# Tuning a small binder against an archaeal nucleotidyltransferase-domain protein

The target is a polymerase beta nucleotidyltransferase domain-containing protein from Archaea; the sequence shown may be one domain of it.

Target sequence: MKIKKEQEIIKILFKDPLTPYNSRNISNLVGISHAGSFKALKKLEKREIVKSQKIGNASIYSLNMENPLTLREIEMVLTIEAQNHKRWVEEFRQLKDKINFAILFGSILKREDSAKDIDLLVVADKTMFNEIKSIINKKNKILLKKVHLILQEKKDFEKDMQNKNNAIMKIIKTGVILFGQEEITKNIL

Starting binder sequence: GRYIKTSILDDGSIEIIVLYDNYLYFIIIDTDGEIMLPRRAKEESDLEEIPYDEEFVLELLNN

A model of the two together, with the target as the first chain:
């Protein structure tokens, strides 16, 4: 399922909120012309999905989280991304109803054949931790590649986001949200 | 002389780049006919939008 250029921009702005994005660096990341990027950003701004602020001579764009339609756009884009990784959605489906959200990250996304580990961040209520660990331990007895689990409460994830923890920020920027797209949208911005 | 370059953007829009009065103008014509007019000075890296003005766009294109 293909993502439109505007949807790719939404994904970038959601996953990397600390970078000051303008039409130039967006164009480089999406692989479109500067004018194409400018046009896409202006269309998103007209729809009130993004907002801009002028800092010096640059217009800096961010998601307009006060618009409930922005939240729906983010959820759709993250869900489409997960569908392009159906193998891993199916592998970890047993977790879906036991967690707030899960993020697949690391080398498994780049070089699946040569990756040594399956890196997974799971955010869940503490009462579910033992069950989640049991599920992952059983998978690790069967899978050729070991699942490397990072398990956090929602409060710990929120604290890491507030402190701009480099590892957590990188996981979000480069990872794929397998489950809980709507829940993570509420927690990042 | 005025430099003019025409291309087609990923979404099918037409882009016309014109050097005029020390600015690069990027006339963008959407597939529904809607026109945007971003520009930048040579020494700047970011585009700014100016209001669409049909007479000005015709002036840009006529040289």
């Amino acid at each position: 399922m293909k993502i439109k250029k505007e949807q790719e921009i939404i994904k970038i702005l959601f996953k990397d909120p600390l970078t000051p994005y303008n039409s130039r660096n967006i164009s480089n990341l999406v692989g479109i012309s500067h004018a194409g990027s400018f046009k896409a950003l202006k269309k998103l701004e007209k729809r009130e999905i993004v907002k801009s602020q002028k800092i010096g001579n640059a217009s800096i764009y961010s998601l307009n989280m006060e618009n409930p339609l922005t939240l729906r756009e983010i959820e759709m884009v993250l869900t489409i991304e997960a569908q392009n990784h159906k193998r891993w959605v199916e592998e970890f489906r047993q977790l879906k109803d036991k967690i707030n959200f899960a993020i697949l990250f690391g080398s498994i996304l780049k070089r699946e054949d040569s990756a040594k580990d399956i890196d997974l961040l799971v955010v869940a209520d503490k009462t579910m931790f033992n069950e989640i660990k049991s599920i992952i331990n059983k998978k690790n007895k069967i899978l050729l590649k070991k699942v490397h689990l990072i398990l956090q409460e929602k409060k710990d994830f929120e604290k890491d986001m507030q402190n701009k923890n480099n590892a957590i920020m990188k996981i979000i920027k480069t990872g794929v949200i397998l489950f809980g797209q709507e829940e993570i949208t509420k927690n990042i911005l | 002389g005025r430099y003019i370059k025409t291309s087609i953007l990923d979404d099918g829009s037409i882009e016309i780049i014109v050097l005029y009065d020390n600015y690069l103008y990027f006339i963008i014509i959407d597939t529904d006919g809607e026109i945007m007019l971003p520009r930048r000075a040579k020494e700047e890296s970011d585009l700014e939008e100016i209001p669409y003005d049909e007479e000005f766009v015709l002036e840009l294109l006529n040289n």

Structures and outcomes alike are computed, not measured: each variant is ranked by how a structure prediction model scores its interface.

## Glutamate 49 to aspartate

What this substitution is predicted to do to binding is weaken it, so the starting binder remains the working design. Glu49 sits on the binder's last strand, against the target's Phe38. With aspartate, the model no longer places the side chain reliably. Aspartate keeps the negative charge but is shorter, so it may cover Phe38 less well.

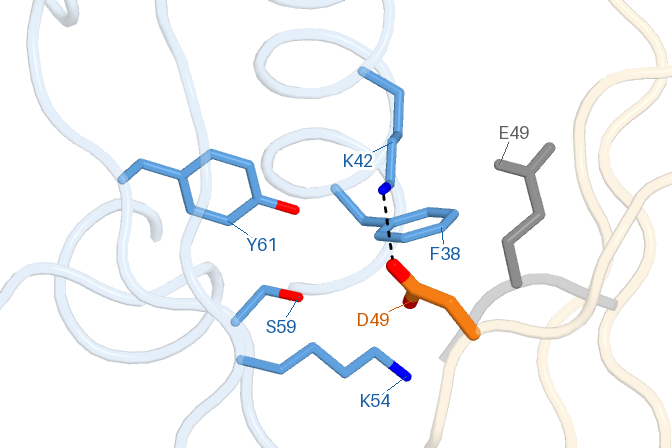
Binder glutamate 49 (gray) to aspartate (orange), with target Phe38, Lys42, Lys54, Ser59 and Tyr61 in blue. Dashes in these pictures mark polar contacts in a single prediction; the text goes by what most predictions agree on, which may be fewer bonds.

## Leucine 9 to methionine, with proline 38 to isoleucine

Within the binder, this pair is predicted to increase affinity for the target, and it becomes the working design. On the first strand, residue 9 only grazes target Ser33, Ala35 and Gly36, before and after. On the fourth strand, residue 38 rests on target Phe38 as either proline or isoleucine. Isoleucine may simply offer that ring a better greasy surface, but the two substitutions are not tested apart.

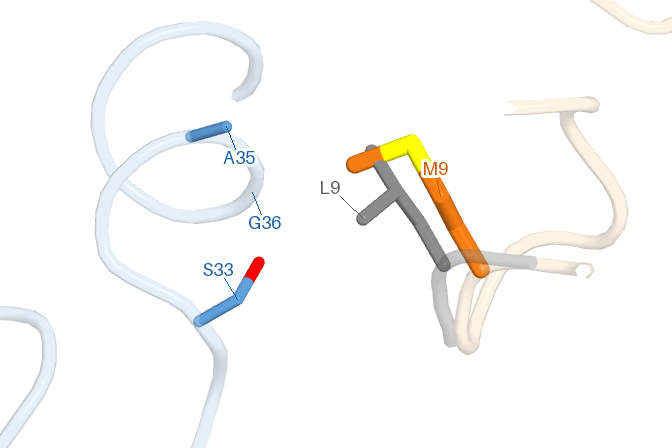
Binder leucine 9 to methionine, shown beside target Ser33, Ala35 and Gly36.

## Serine 45 to aspartate

Scoring of this variant places it above the working design, as a prediction, and it is carried forward. Ser45, in a loop, has only slight contact with target Arg24 and His34. Asp45 forms a salt bridge with Arg24. The likely reason is charge: a small neutral side chain gives way to a negative one facing a positive one.

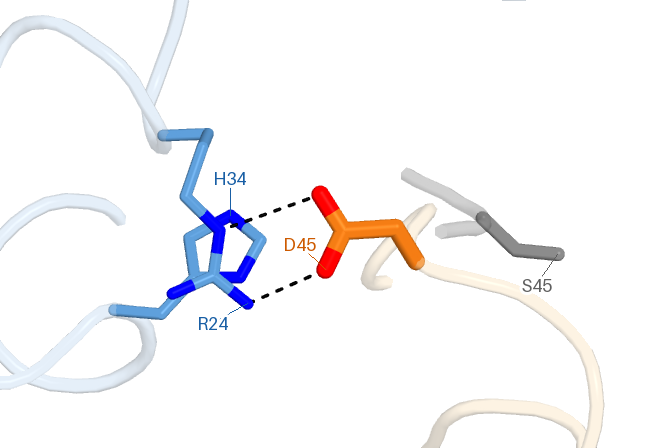
Binder serine 45 to aspartate, near target Arg24 and His34.

## Aspartate 45 to glutamate, with glutamate 49 to arginine

What this pair is predicted to do to binding is weaken it; the working design stays. Glu45 keeps the salt bridge to target Arg24, and Arg49 still lies against target Phe38. The listed contacts therefore do not explain the drop. One possibility is that a positive charge at 49 suits this lysine-rich surface poorly, though the longer acid at 45 could also contribute.

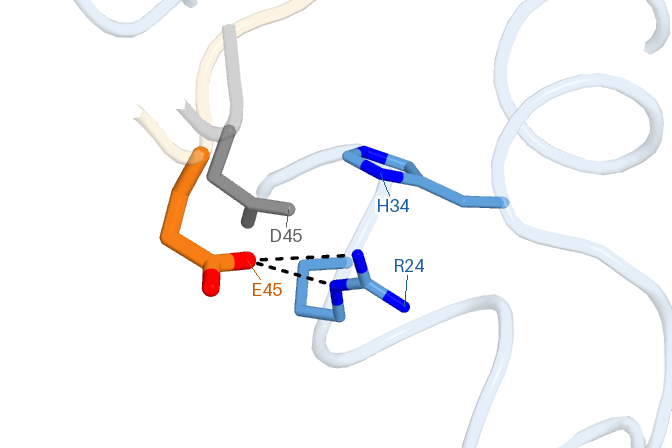
Binder aspartate 45 to glutamate, with target Arg24 and His34.

## Phenylalanine 26 to isoleucine

Within the binder, this substitution is predicted to leave affinity about the same, and the working design is kept. Residue 26, on the third strand, touches target Ala35 in both versions. Ala35 is small and nonpolar, so it may accept either hydrophobic side chain without needing an aromatic ring.

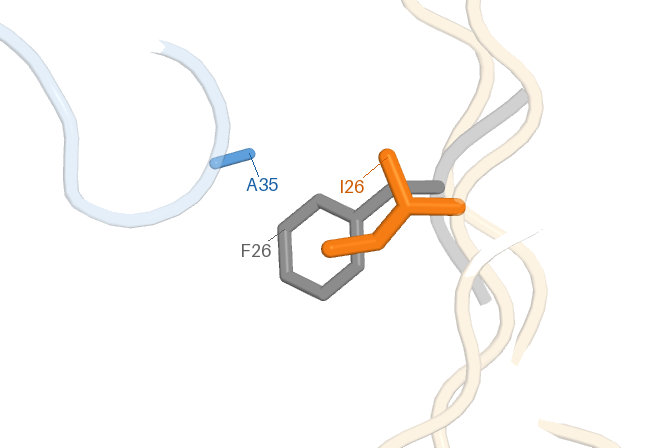
Binder phenylalanine 26 to isoleucine, beside target Ala35.

## Aspartate 30 to glutamate

Scoring of this variant places it below the working design, again as a prediction, so aspartate stays. On the third strand, Asp30 forms salt bridges with target Lys39 and Lys43; Glu30 keeps only the one with Lys43. The charge is unchanged and the side chain longer, so the lost pairing with Lys39 is a plausible cause.

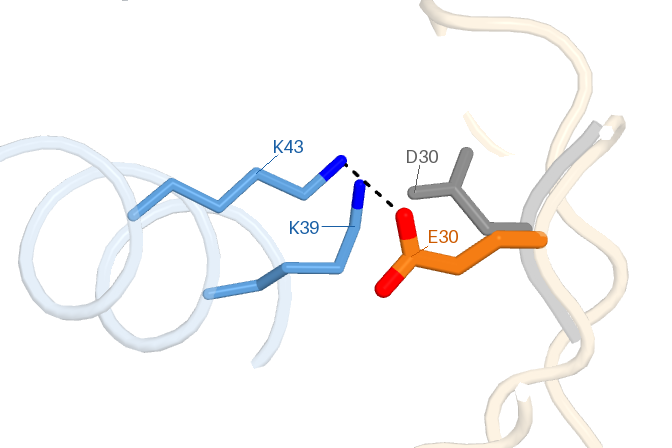
Binder aspartate 30 to glutamate, with target Lys39 and Lys43.

## Glutamate 15 to arginine, aspartate 30 to asparagine and glutamate 49 to glutamine

What this trio is predicted to do to binding is weaken it greatly, and the working design stands. Before the change, Glu15 on the second strand lightly touches target Ser33 and Ala35, Asp30 pairs with Lys39 and Lys43, and Glu49 covers Phe38. Afterwards none of the three is placed reliably. Together they remove three negative charges and add a positive one, probably a poor trade beside so many lysines. No single substitution can be blamed.

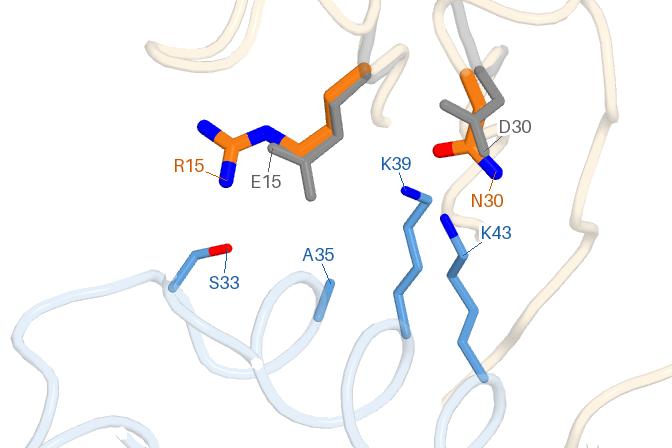
Binder glutamate 15 to arginine and aspartate 30 to asparagine, laid onto the earlier design's pose, with target Ser33, Ala35, Lys39 and Lys43.

## Aspartate 10 to glutamate, with isoleucine 38 to tyrosine

Within the binder, this pair is predicted to decrease affinity for the target, and it is set aside. Residue 10, in a loop, keeps its contact with target Ile32. Tyr38 spreads from Phe38 onto Ala35 and Lys39, so more contact does not bring a better ranking here. Elsewhere, Asp30 loses its salt bridge with Lys43, which may contribute.

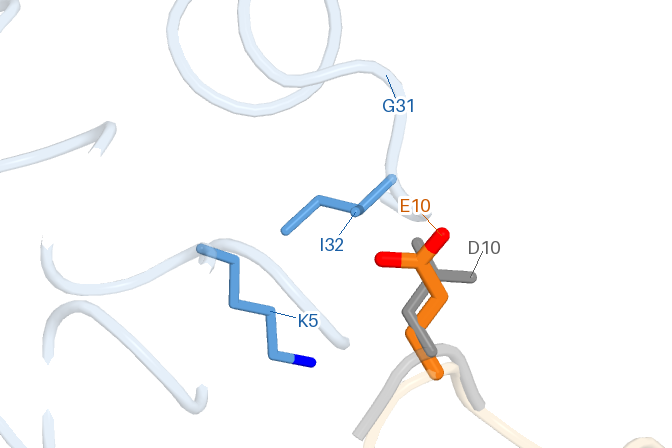
Binder aspartate 10 to glutamate, near target Lys5, Gly31 and Ile32.

## Glutamate 15 to histidine, with glutamate 49 to leucine

Scoring of this pair places it far below the working design, by prediction, so both glutamates remain. The light touch of Glu15 on target Ser33 and Ala35, and the contact of Glu49 with Phe38, both give way to uncertain placements. Losing acidic side chains near a basic surface may matter, but the pair does not show which position costs more.

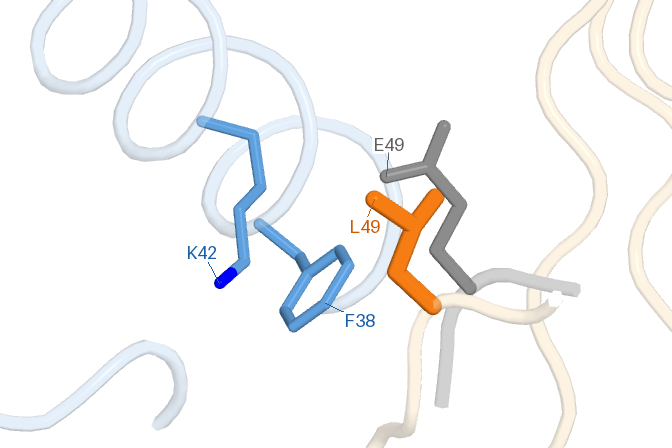
Binder glutamate 49 to leucine, with target Phe38 and Lys42.

## Methionine 9 to leucine, with leucine 47 to lysine

What this pair is predicted to do to binding is weaken it greatly; the working design is unchanged. Leu47, in a loop, nestles against target His34 and Phe38, while Met9 makes only light contact. Neither replacement is placed with confidence. Lysine is charged where leucine is greasy, so it probably suits Phe38 poorly, although the return to leucine at 9 may also count.

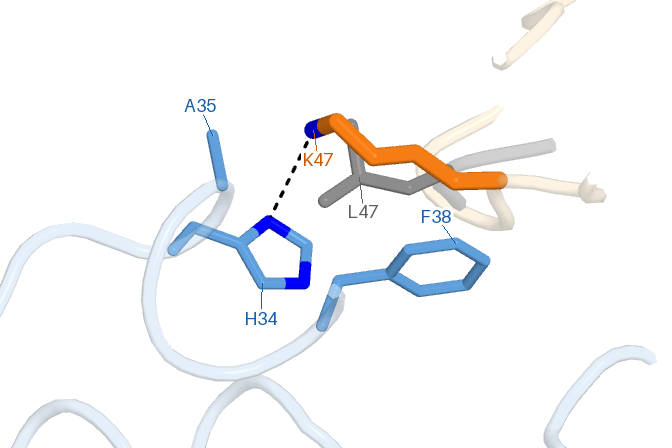
Binder leucine 47 to lysine, beside target His34, Ala35 and Phe38.

## Glutamate 15 to leucine

Within the binder, this single substitution is predicted to decrease affinity for the target greatly, and glutamate is retained. Glu15 has only slight contact with target Ser33 and Ala35, and Leu15 has no dependable placement. Such modest contacts do not explain so large a drop. What the variant does show is that changing this position alone is enough to cause it.

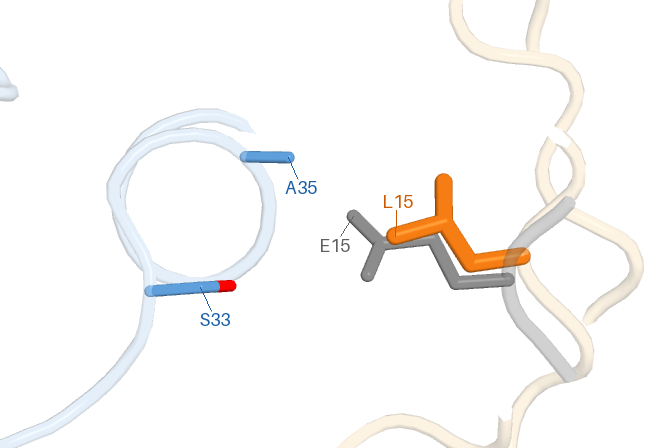
Binder glutamate 15 to leucine, near target Ser33 and Ala35.

## Isoleucine 28 to valine, with leucine 47 to isoleucine

Scoring of this pair places it below the working design, as predicted, and it goes no further. On the third strand, residue 28 still rests on target Lys39; in the loop, residue 47 still meets His34 and Phe38. The main contacts survive, so they say little about the cause. Valine's smaller size and isoleucine's different branching may each fit slightly less well.

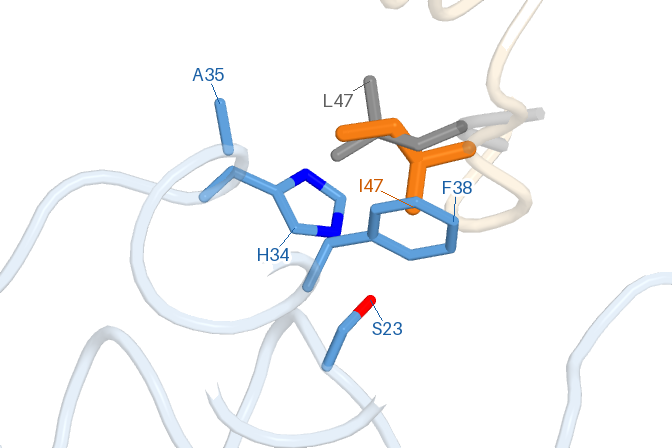
Binder leucine 47 to isoleucine, with target Ser23, His34, Ala35 and Phe38.

## Aspartate 10 to tyrosine, with aspartate 46 to glutamate

What this pair is predicted to do to binding is strengthen it, and it becomes the working design. Asp10 touches only target Ile32; Tyr10 reaches Lys5, Glu6, Ile32 and Gly36, with a hydrogen bond to Glu6. In the other loop, residue 46 goes from grazing Asn57 to resting firmly on it. Tyrosine's larger surface is a likely contributor, though the two effects are not separated.

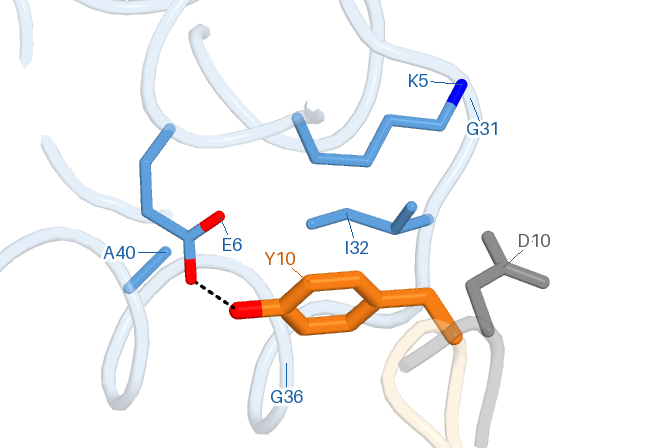
Binder aspartate 10 to tyrosine, among target Lys5, Glu6, Gly31, Ile32, Gly36 and Ala40.

## Phenylalanine 26 to tyrosine, with aspartate 30 to glutamate

Within the binder, this pair is predicted to leave affinity about the same, so the working design stays. Tyr26 keeps the contact with target Ala35. At position 30, the salt bridge moves from Lys39 to Lys43. Swapping one lysine partner for another may roughly balance out.

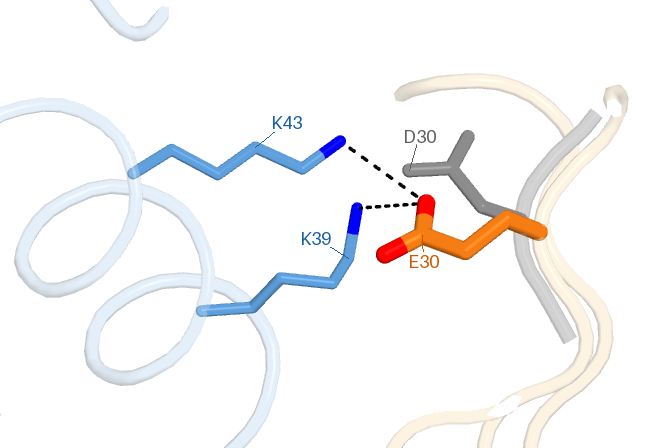
Binder aspartate 30 to glutamate, with target Lys39 and Lys43.

## Serine 13 to alanine, aspartate 30 to glutamate and arginine 39 to tyrosine

Scoring of this trio places it above the working design, in the model's estimate, and it is carried forward. Glu30 now lies along target Lys39 and forms salt bridges with both Lys39 and Lys43, where Asp30 reaches only Lys39. Residue 13 still just brushes Lys39, and residue 39 has no steady target contact in either form. The double pairing is the clearest gain, but the credit belongs to the trio.

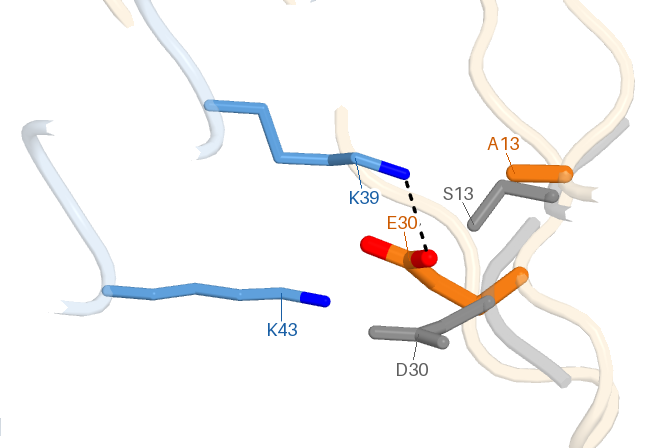
Binder aspartate 30 to glutamate and serine 13 to alanine, with target Lys39 and Lys43.

## Isoleucine 38 to alanine, with glutamate 46 to aspartate

What this pair is predicted to do to binding is weaken it, and the working design is kept. Ala38 still touches target Phe38, but is smaller and probably covers less of it. Asp46 gains a salt bridge with Lys54 and keeps its bond to the backbone of Ser59, yet loses the one to that residue's side chain. Either change could be responsible.

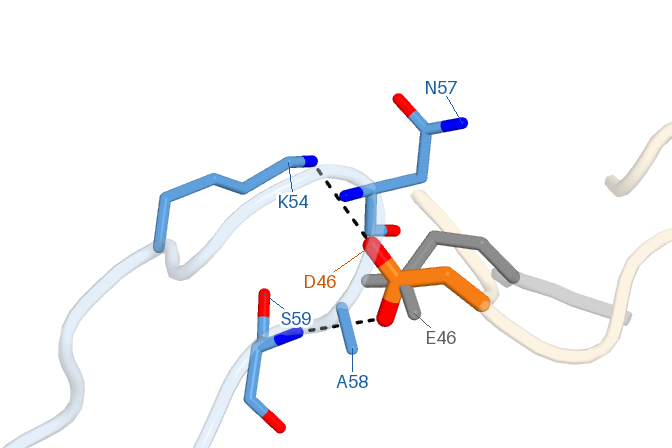
Binder glutamate 46 to aspartate, near target Lys54, Asn57, Ala58 and Ser59.

## Glutamate 30 to glutamine, isoleucine 38 to leucine and aspartate 45 to glutamate

Within the binder, this trio is predicted to decrease affinity for the target greatly, and it is dropped. Gln30 exchanges salt bridges with target Lys39 and Lys43 for one hydrogen bond to Lys39. Glu45 loses the salt bridge with Arg24, although binder Glu43 picks one up. Leu38 keeps Phe38 and adds Ala35. Lost charge pairing is the likeliest common thread.

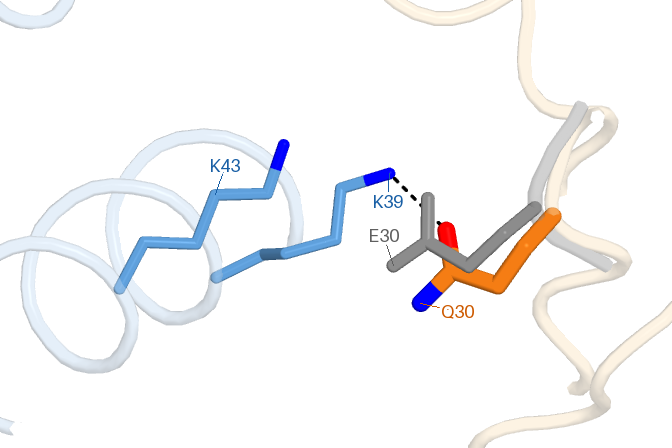
Binder glutamate 30 to glutamine, with target Lys39 and Lys43.

## Leucine 47 to alanine, with glutamate 48 to lysine

Scoring of this pair places it far below the working design, as a prediction, so that design stands. Ala47 still meets target Phe38 but loses His34, consistent with its smaller size. Residue 48, on the last strand, goes from grazing Phe38 to no steady contact, and its charge flips to positive. Asp45 also loses its salt bridge with Arg24. The two substitutions cannot be told apart.

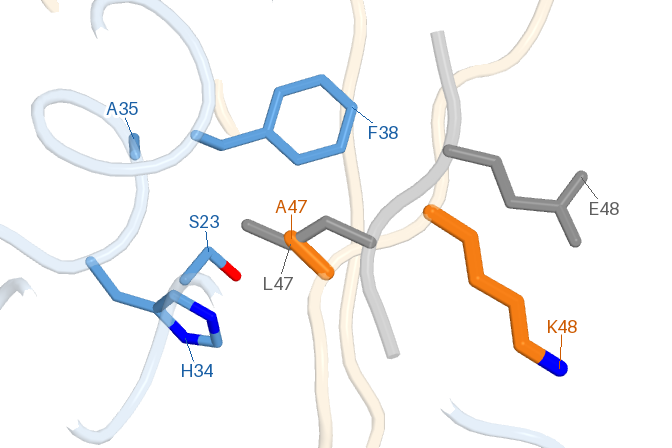
Binder leucine 47 to alanine and glutamate 48 to lysine, with target Ser23, His34, Ala35 and Phe38.

## The final design

The best design is the one carrying the serine 13, aspartate 30 and arginine 39 substitutions on top of the earlier gains. It is predicted to bind far better than the starting binder.

Final binder sequence: GRYIKTSIMYDGAIEIIVLYDNYLYFIIIETDGEIMLIYRAKEEDELEEIPYDEEFVLELLNN

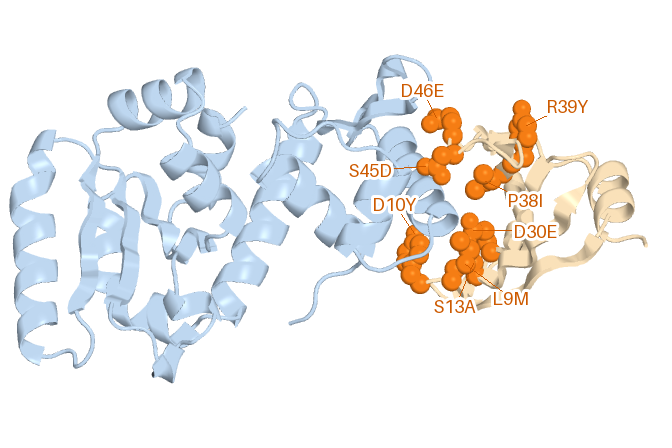
The whole final complex, with the target in pale blue, the binder in pale orange and the side chains that differ from the start as orange spheres.

## What this target wants from a binder

The predictions favor acidic side chains facing the target's basic residues. At position 45, aspartate pairs with Arg24 and is the one gain here isolated to a single substitution; glutamate appears only in weaker combinations. At position 30, a negative charge facing Lys39 and Lys43 is favored, while the neutral amides appear only in much weaker groups. The best length there depends on context: glutamate ranks lower alone in an earlier design, but belongs to the later trio that gains.

Around target Phe38, the predictions favor leucine at 47 and isoleucine at 38. Lysine, isoleucine and alanine at 47, and tyrosine, alanine and leucine at 38, all rank lower, though always alongside other changes. Position 26 is more forgiving: phenylalanine, isoleucine and tyrosine all keep contact with Ala35 at little predicted cost.

Tyrosine at 10 and glutamate at 46 arrive together, so their shares remain unknown, but tyrosine's broad contact makes a large side chain at 10 worth trying.

Glutamates 15 and 49 are best left alone. Every replacement tried at either ranks lower, and leucine at 15 and aspartate at 49 do so unaided. Position 15 is also a caution, since a residue with slight visible contact can still matter greatly to the prediction. Above all, avoid trading acids for neutral or basic side chains on this lysine-rich face, and avoid putting charge or a much smaller side chain where leucine 47 meets Phe38.